The target is a bacterial DUF86 domain-containing protein, possibly a single domain of it.

Target sequence: MTSRIREKIIADRTSWIRQMISGIKALPQDTMDVFTSDPRTVAAAESYLRRGLEALMDIGRHVLAKGFSKVVSEYKDIPVKLRESGVLKEADATIMRELAGYRNRMVHFYDEISTEELYDISTKQLGDIDQVLNAILQWVQTHPEFIEKD

Starting nanobody, numbered sequentially along the chain: QVQLVESGGGLVQAGGSLRLSCAASRRISDFFFMAWFRQAPGKEREFVAKIREATDSTTYGDSVKGRFTISRDKGKNTVYLQMDSLKPEDTAVYYCAAGDIPSPLVKEEEFDYWGQGTQVTVSS

Modelled complex:
Amino acid sequence: MTSRIREKIIADRTSWIRQMISGIKALPQDTMDVFTSDPRTVAAAESYLRRGLEALMDIGRHVLAKGFSKVVSEYKDIPVKLRESGVLKEADATIMRELAGYRNRMVHFYDEISTEELYDISTKQLGDIDQVLNAILQWVQTHPEFIEKD
Amino acid sequence: QVQLVESGGGLVQAGGSLRLSCAASRRISDFFFMAWFRQAPGKEREFVAKIREATDSTTYGDSVKGRFTISRDKGKNTVYLQMDSLKPEDTAVYYCAAGDIPSPLVKEEEFDYWGQGTQVTVSS
């Protein structure tokens, strides 16, 4: 079986994640009151964050499937498997577990993330997404033997 | 079942120090975060301090910032609250709490497990 990671998929998802983060940062968010005064701002922040987190999880799933022949159905299992496979150090995997949890809360009606929570994530925690993403990208860059050649 | 047990409370004079401990029946590294809250008589429960597992970053309530320090010892499976420069206003029951669902906030409802509390009394 040819287990090869496709750089194009990683690059496309990376660009998407950065676009979603940029979209969040461009929203009115000087204060909690500003952020919540227009429900369209809150809806946009939720959408950008969820789509960015899903793309990050897709990168992790791709690395596991193509690099390690591991099929993972649940987002919460992706960071565990990435740590076990040596792609992520423990600290970055723990951060990714938190991010997977946030994404799951966004799609589960009974655990829905509040506007106050969304504001805090949007203004204080976007760096966590960059940290996990960059850790995966660094691993990919230093392991060319896993990468599909064109 | 997760159990959290606080200890180290007591009577102390204003300006003094006290160290609270919270022992957990589950590995503290398995929680997303742990925190201390307090409740004075006739008041709502108030956030004191939070430590995030992923980064060891800490957050403090405004009334205790600079005077209190949250820390942990994974080997002893214990979270601590070092309380310095104590004031009579710090008199309260202090509760340890742990979060098993990720949350950026410091509200009571974000914490899944709670200890029974330990009394701290600061005399003037």
């Amino acid at each position: 079986m040819t287990s090869r990671i496709r750089e194009k998929i990683i690059a496309d998802r990376t660009s998407w994640i950065r676009q979603m983060i940029s979209g969040i940062k461009a929203l009115p968010q000087d204060t909690m009151d500003v952020f919540t005064s227009d429900p369209r701002t809150v809806a946009a922040a939720e959408s950008y964050l969820r789509r960015g987190l899903e793309a990050l999880m897709d990168i992790g799933r791709h690395v596991l499937a193509k690099g390690f022949s591991k099929v993972v159905s649940e987002y919460k299992d992706i960071p565990v498997k990435l740590r076990e496979s040596g792609v992520l150090k423990e600290a970055d995997a723990t951060i990714m577990r938190e991010l997977a949890g946030y994404r799951n809360r966004m799609v589960h009606f009974y655990d829905e993330i509040s506007t106050e929570e969304l504001y805090d994530i949007s203004t204080k925690q976007l760096g966590d997404i960059d940290q996990v993403l960059n850790a995966i990208l660094q691993w990919v860059q230093t392991h060319p033997e896993f990468i599909e050649k064109d | 079942q997760v159990q959290l047990v606080e200890s180290g409370g007591g009577l102390v004079q204003a300006g003094g120090s006290l160290r609270l401990s919270c022992a957990a029946s589950r590995r503290i590294s398995d929680f997303f975060f742990m925190a201390w809250f307090r409740q004075a008589p006739g008041k709502e429960r108030e956030f004191v301090a939070k430590i995030r597992e992923a980064t060891d970053s800490t957050t403090y309530g405004d009334s205790v910032k600079g005077r209190f320090t949250i820390s942990r010892d994974k080997g002893k499976n214990t979270v601590y609250l070092q309380m310095d420069s104590l004031k009579p206003e710090d008199t309260a029951v202090y509760y340890c709490a742990a979060g098993d669902i990720p949350s950026p906030l410091v509200k009571e409802e974000e914490f899944d497990y709670w200890g029974q509390g330990t009394q701290v009394t600061v005399s003037s």

All structures and binding outcomes here come from scoring predicted interfaces, and none is measured.

## Design 1: Ser103Lys

Ser103, in the nanobody's CDR3, hydrogen-bonds to target Glu117. With lysine in its place, computed binding goes down, and the complex cannot be placed reliably. Lysine could in principle pair with glutamate, but it may be too long for this spot. The starting design remains the current lead.

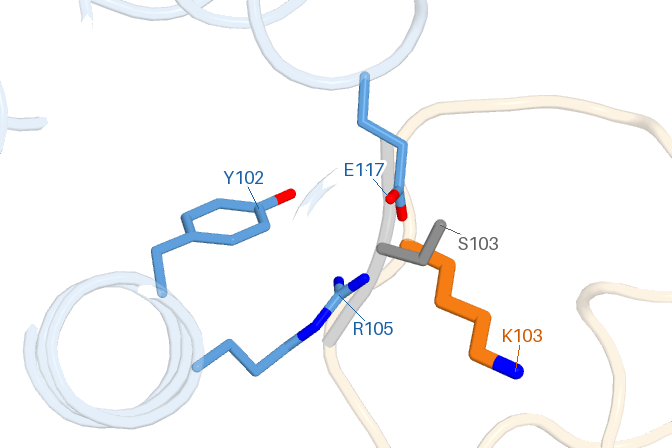
Ser103Lys near target Tyr102, Arg105 and Glu117, with the old side chain gray, the new one orange and target residues blue. Dashes in these pictures mark polar contacts in a single prediction; some don't hold up in repeat predictions, and the text doesn't count them.

## Design 2: Ile101Thr

Ile101 in CDR3 rests against target Arg105. Changing it to threonine is predicted to improve binding, and this becomes the current lead. Threonine keeps the contact, and a polar side chain plausibly suits the charged neighbor better than a hydrocarbon does.

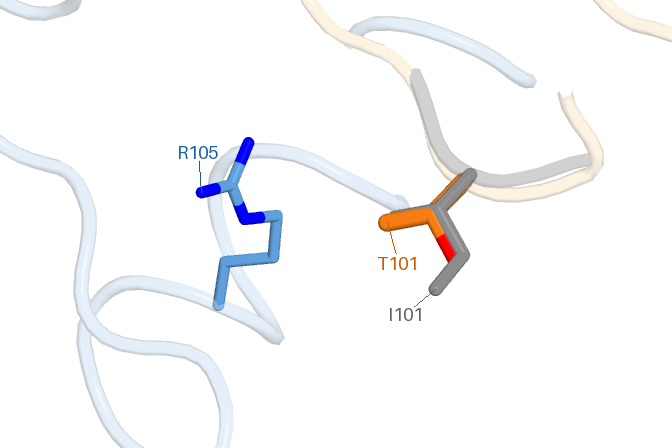
Ile101Thr beside target Arg105.

## Design 3: Asp30Tyr

Asp30 in CDR1 hydrogen-bonds through its backbone to target Arg97. Tyrosine makes the modelled interaction much weaker, so aspartate stays. The binding position becomes uncertain. A backbone bond needs no particular side chain, so aspartate may matter for shaping the loop or for its negative charge.

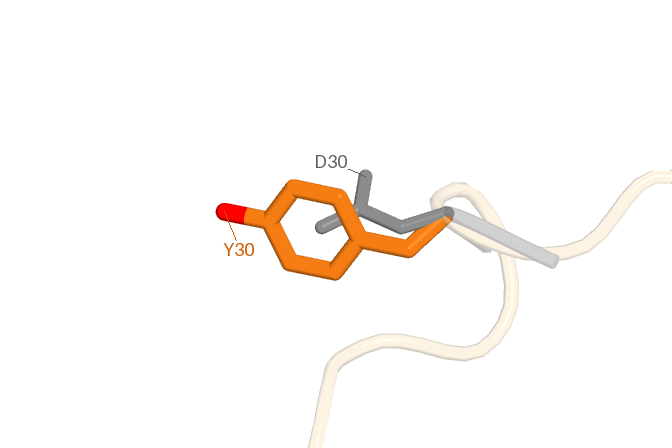
Asp30Tyr, with no target residue near enough to draw.

## Design 4: Glu109Ser

Glu109 in CDR3 has no consistent contact with the target. Serine leaves computed binding about level and is not adopted. It makes no lasting contact either, which probably explains the indifference.

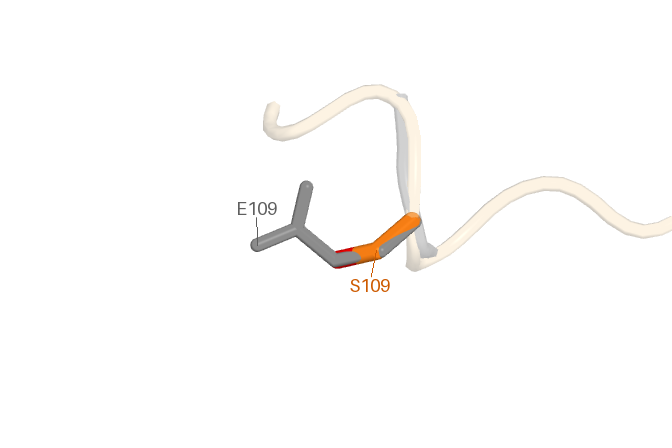
Glu109Ser, with no target residue close enough to show.

## Design 5: Phe33Met

Phe33 in CDR1 makes no stable contact with the target. The methionine version is superior by the score and becomes the current lead. Met33 also stays off the target, but binder Thr55 now meets target Ile95, while binder Thr101 loses its packing against Arg105. The benefit seems indirect, perhaps a resettling of the loops around a more flexible side chain.

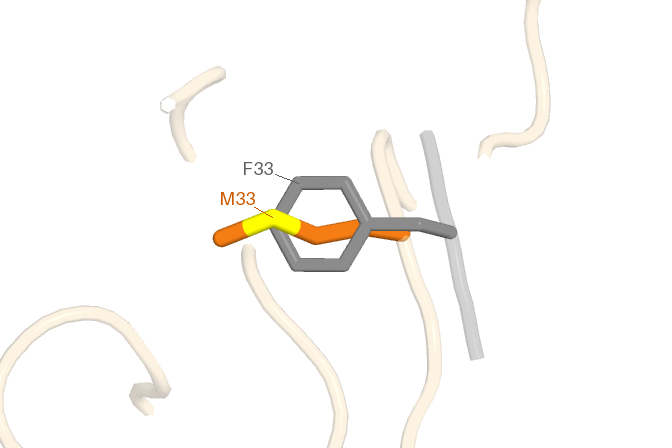
Phe33Met, with no target residue within drawing distance.

## Design 6: Leu105Phe

The binder's Leu105, in CDR3, lies against target Glu116 and Glu117. Phenylalanine is predicted to impair binding severely, and leucine is retained. No dependable binding arrangement emerges; a rigid ring may fit poorly where leucine nestles against the glutamates.

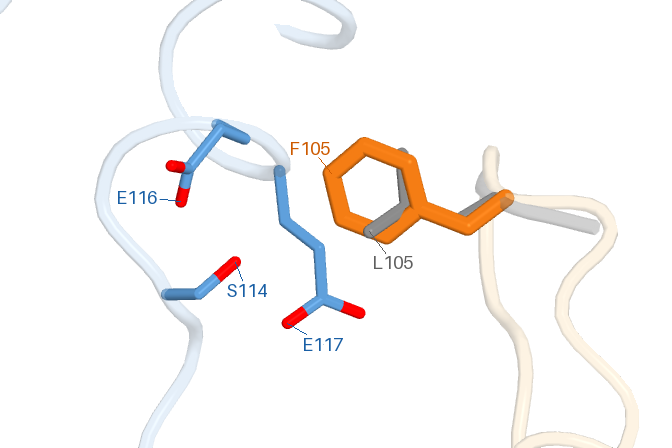
Leu105Phe near target Ser114, Glu116 and Glu117.

## Design 7: Arg52Asp

Arg52 in CDR2 forms salt bridges with target Glu98 and Asp128. Computed binding goes down sharply with aspartate, which is discarded. The model finds no convincing placement, probably because a short, negative side chain gives up both bridges and repels the former partners.

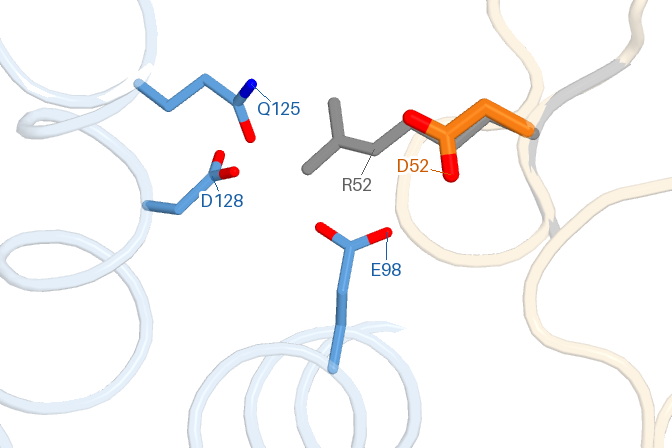
Arg52Asp laid onto the earlier design's pose, with target Glu98, Gln125 and Asp128.

## Design 8: Ser103Ala

Alanine replaces CDR3's Ser103, the hydrogen-bond partner of target Glu117. The result is far inferior by the score, so serine stays. Ala103 only grazes target Tyr102, Arg105 and Glu117, and binder Thr55 loses its contact with Ile95. Since both lysine and alanine fall short, the position appears to need a small side chain that can hydrogen-bond.

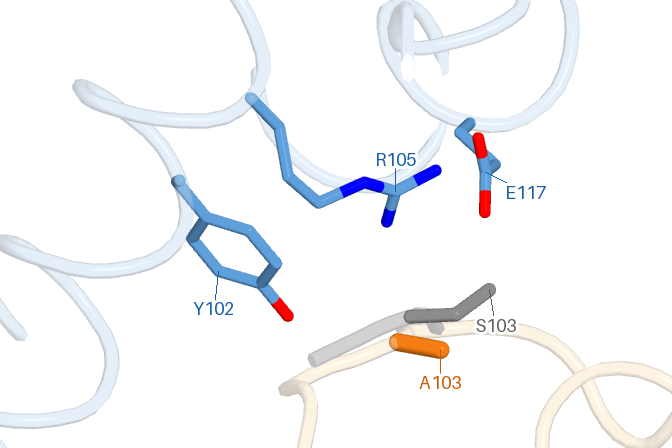
Ser103Ala among target Tyr102, Arg105 and Glu117.

## Design 9: Glu53Arg

Glu53 in CDR2 touches target Thr94. Reversing its charge with arginine is predicted to be very harmful, and the current lead stands. The complex no longer takes a well-defined arrangement. Added length, or repulsion from nearby target Arg97, could be responsible.

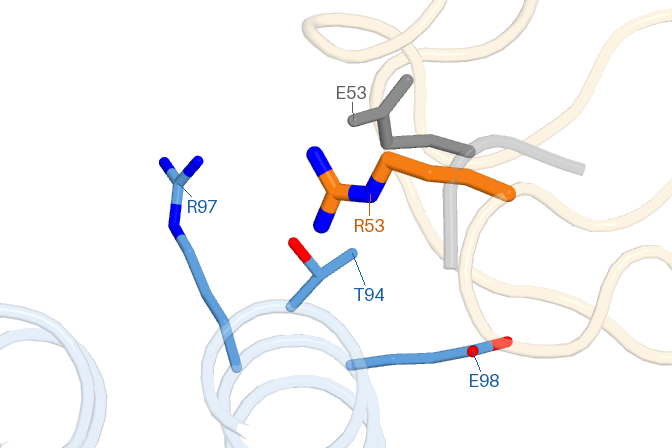
Glu53Arg near target Thr94, Arg97 and Glu98.

## Design 10: Phe32Arg/Ala54Arg

Phe32 in CDR1 covers target Arg97 and Glu98, while Ala54 in CDR2 sits against Thr94, Ile95 and Glu98. With arginine at both, the modelled interaction gets far weaker, and neither is kept. The placement is unreliable. Loss of the ring and crowding at position 54 are both plausible causes that this design cannot separate.

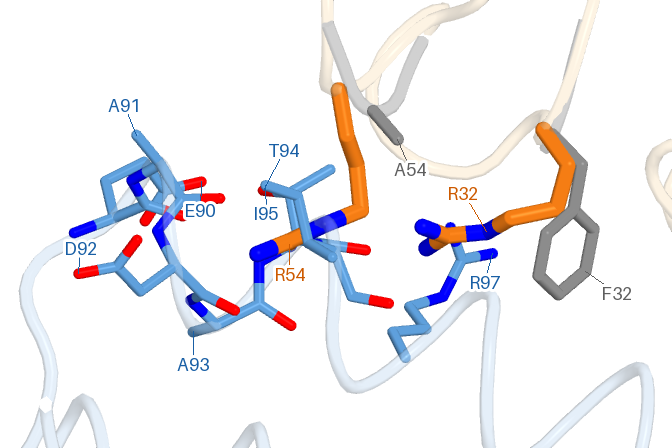
Phe32Arg/Ala54Arg laid onto the earlier design's pose, beside target residues including Thr94, Ile95 and Arg97.

## Design 11: Phe31Leu/Arg52Lys

Phe31 in CDR1 just brushes target Arg97, and Arg52 in CDR2 bridges Glu98 and Asp128. Computed binding goes down steeply, and the pair is dropped. Leu31 gains a backbone hydrogen bond to Arg97, while Lys52 pairs with Glu98 alone. The missing Asp128 bridge is a likely cause, as lysine lacks arginine's broad charged tip, but this design alone cannot assign the loss.

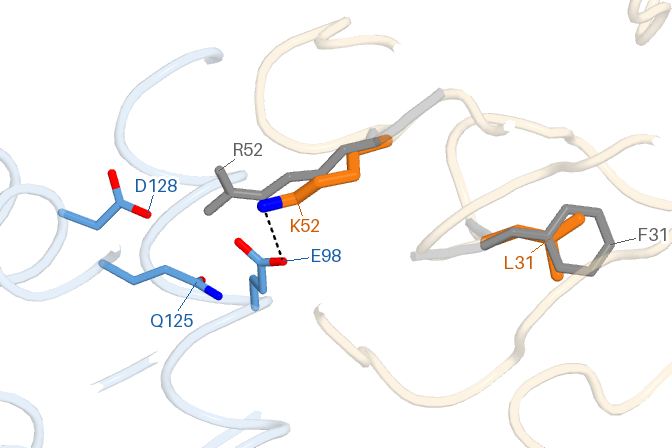
Phe31Leu/Arg52Lys with target Glu98, Gln125 and Asp128.

## Design 12: Phe32Trp

Tryptophan replaces CDR1's Phe32, which lies over target Arg97 and Glu98. The mutation is predicted to impair binding greatly, so phenylalanine remains. No trustworthy model of the complex results. Being aromatic seems insufficient, and the site may depend on phenylalanine's particular size and shape.

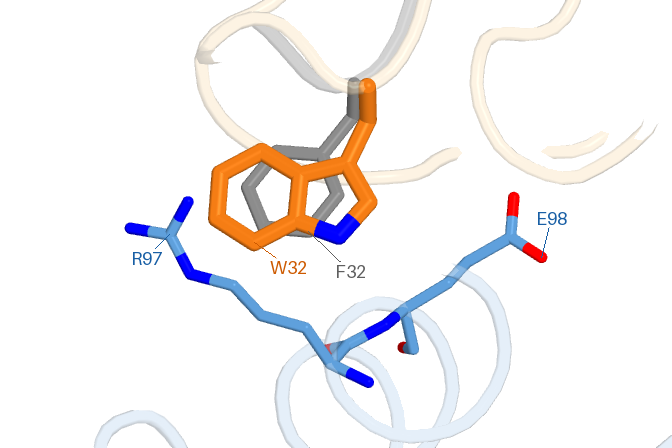
Phe32Trp beside target Arg97 and Glu98.

## Design 13: Glu110Arg

Glu110 in CDR3 sits close to target Glu117, another negative charge. With arginine, the modelled interaction gets stronger, giving a new current lead. Arg110 forms salt bridges with target Asp111 and Glu117. Turning repulsion into attraction apparently outweighs its new proximity to the positive target Arg105.

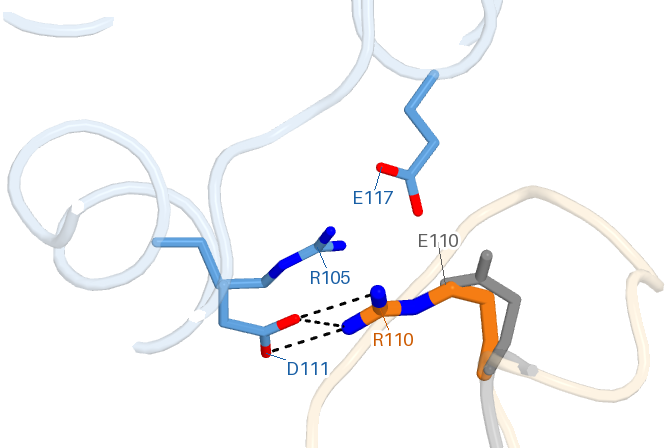
Glu110Arg with target Arg105, Asp111 and Glu117.

## Design 14: Ser29Tyr/Phe31Asp

Ser29 and Phe31, both in CDR1, make only glancing contact with target Arg97. The double mutant is much inferior by the score and is set aside. Tyr29 still only skims Arg97, whereas Asp31 lies against it and forms a salt bridge. These contacts do not explain the loss, and neither mutation can be singled out.

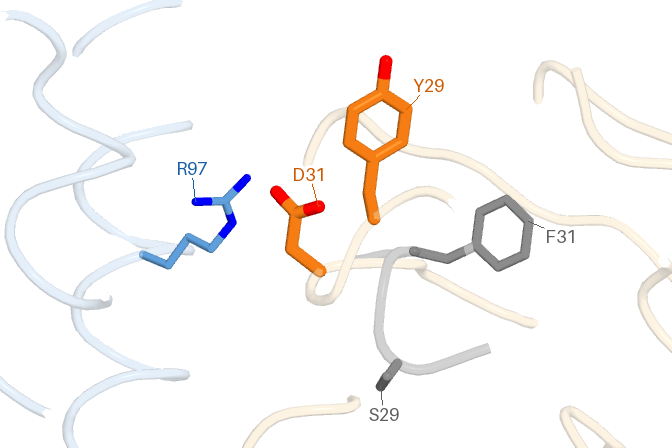
Ser29Tyr/Phe31Asp near target Arg97, with the old binder laid onto the new pose.

## Design 15: Ser29Asp

Ser29, lightly touching target Arg97 from CDR1, becomes aspartate. Computed binding is essentially unchanged, and serine is kept. Asp29 has the same marginal contact, so its charge seems to find no useful partner.

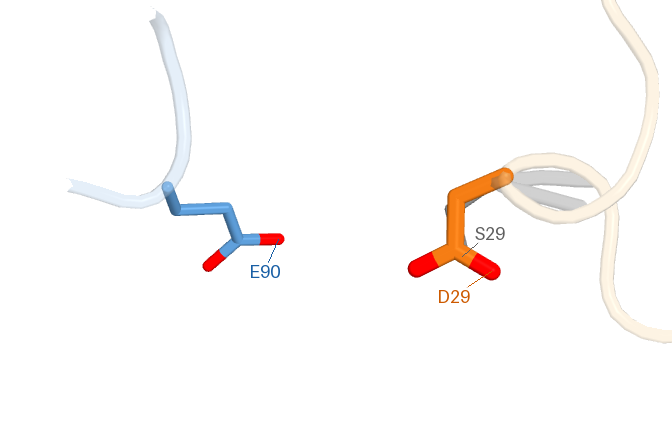
Ser29Asp near target Glu90.

## Design 16: Phe31Leu

Phe31 in CDR1, which grazes target Arg97, now changes to leucine alone. This is predicted to be harmless but brings no clear gain, so the current lead holds. Leu31 again makes the backbone hydrogen bond to Arg97. Its neutrality points to Arg52Lys as the cause of the drop in design 11, although the current lead has since acquired Arg110.

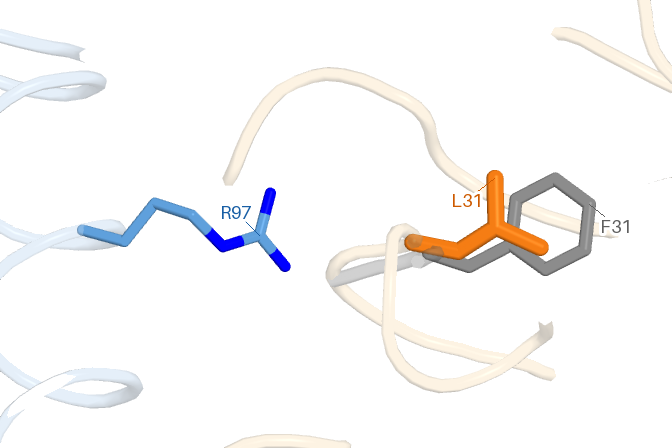
Phe31Leu beside target Arg97.

## Design 17: Ala54Phe

Ala54 in CDR2 fits against target Thr94, Ile95 and Glu98. Phenylalanine makes the modelled interaction far weaker and is not carried forward. The ring touches Glu90 and Thr94 but loses Ile95 and Glu98, while binder Thr101 regains its packing against Arg105. A bulky residue probably cannot enter the space alanine occupies, which would also fit the arginine in design 10.

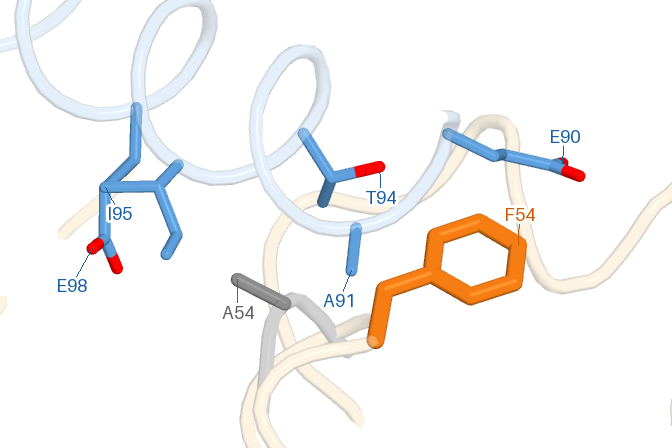
Ala54Phe with target Glu90, Ala91, Thr94, Ile95 and Glu98.

## Design 18: Thr101Gln/Val106Thr

In CDR3, Thr101 now only brushes target Arg105 and Asp111, and Val106 has no persistent target contact. Together the mutations are predicted to be helpful, and both enter the current lead. Gln101 settles against Arg105 and Asp111, while Thr106 stays clear of the target. Glutamine's longer polar side chain may reach these charged residues better, though neither mutation is tested alone.

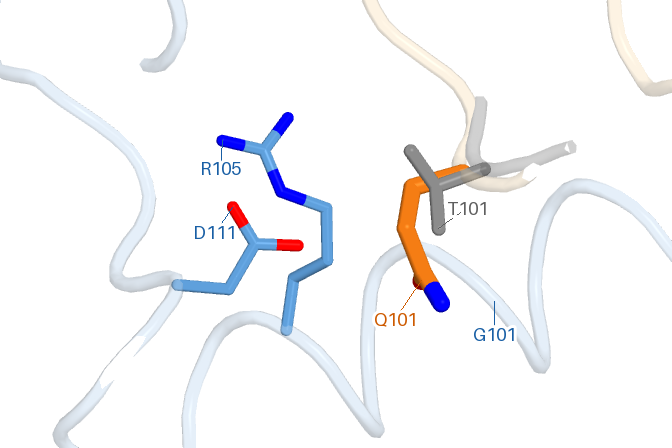
Thr101Gln with target Gly101, Arg105 and Asp111.

## What the predictions favor

The best design carries Phe33Met/Ile101Gln/Val106Thr/Glu110Arg relative to the start. Its computed binding is far stronger, and its interface is predicted with confidence.

Final sequence: QVQLVESGGGLVQAGGSLRLSCAASRRISDFFMMAWFRQAPGKEREFVAKIREATDSTTYGDSVKGRFTISRDKGKNTVYLQMDSLKPEDTAVYYCAAGDQPSPLTKEERFDYWGQGTQVTVSS

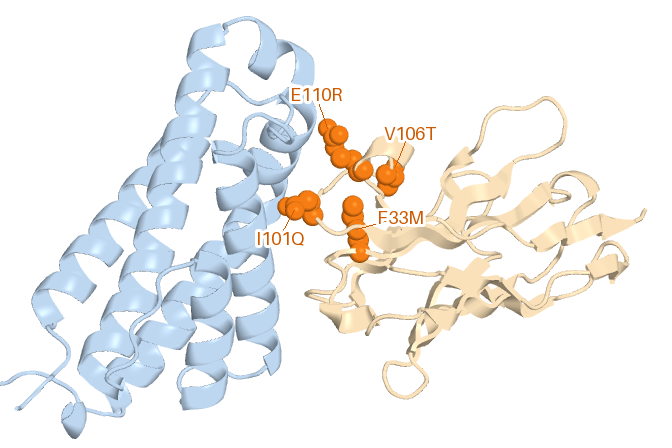
The whole final complex, with the target pale blue, the binder pale orange and side chains that differ from the start as orange spheres.

The target offers a largely helical surface rich in charged residues, and the predictions favor meeting its acids with well-placed positive charges. Binder position 52 calls for arginine, which spans Glu98 and Asp128. Binder Lys107 pairs with Glu116, and Arg110 pairs with Glu117, although its bridge to Asp111 does not persist in the final model.

Around target Thr94 to Glu98, close fit appears to matter most. The models prefer phenylalanine at binder position 32, a small alanine at 54, and the original Asp30 and Glu53. Methionine at 33 seems to help indirectly.

In CDR3, the predictions favor a polar residue at 101 facing target Arg105, serine at 103 to hydrogen-bond with Glu117, and leucine at 105. Binder Pro102 and Pro104, never varied, flank the serine and both contact target Tyr102.

The changes to avoid, by these predictions, are extra bulk at binder positions 30, 32, 54, 103 and 105, loss of the Ser103 hydroxyl, replacement of Arg52, arginine at 53, and a negative charge at 110. Positions 29, 31 and 109 each tolerate the one mutation tried alone, but changing 29 and 31 together can be costly, and a new salt bridge does not guarantee better computed binding.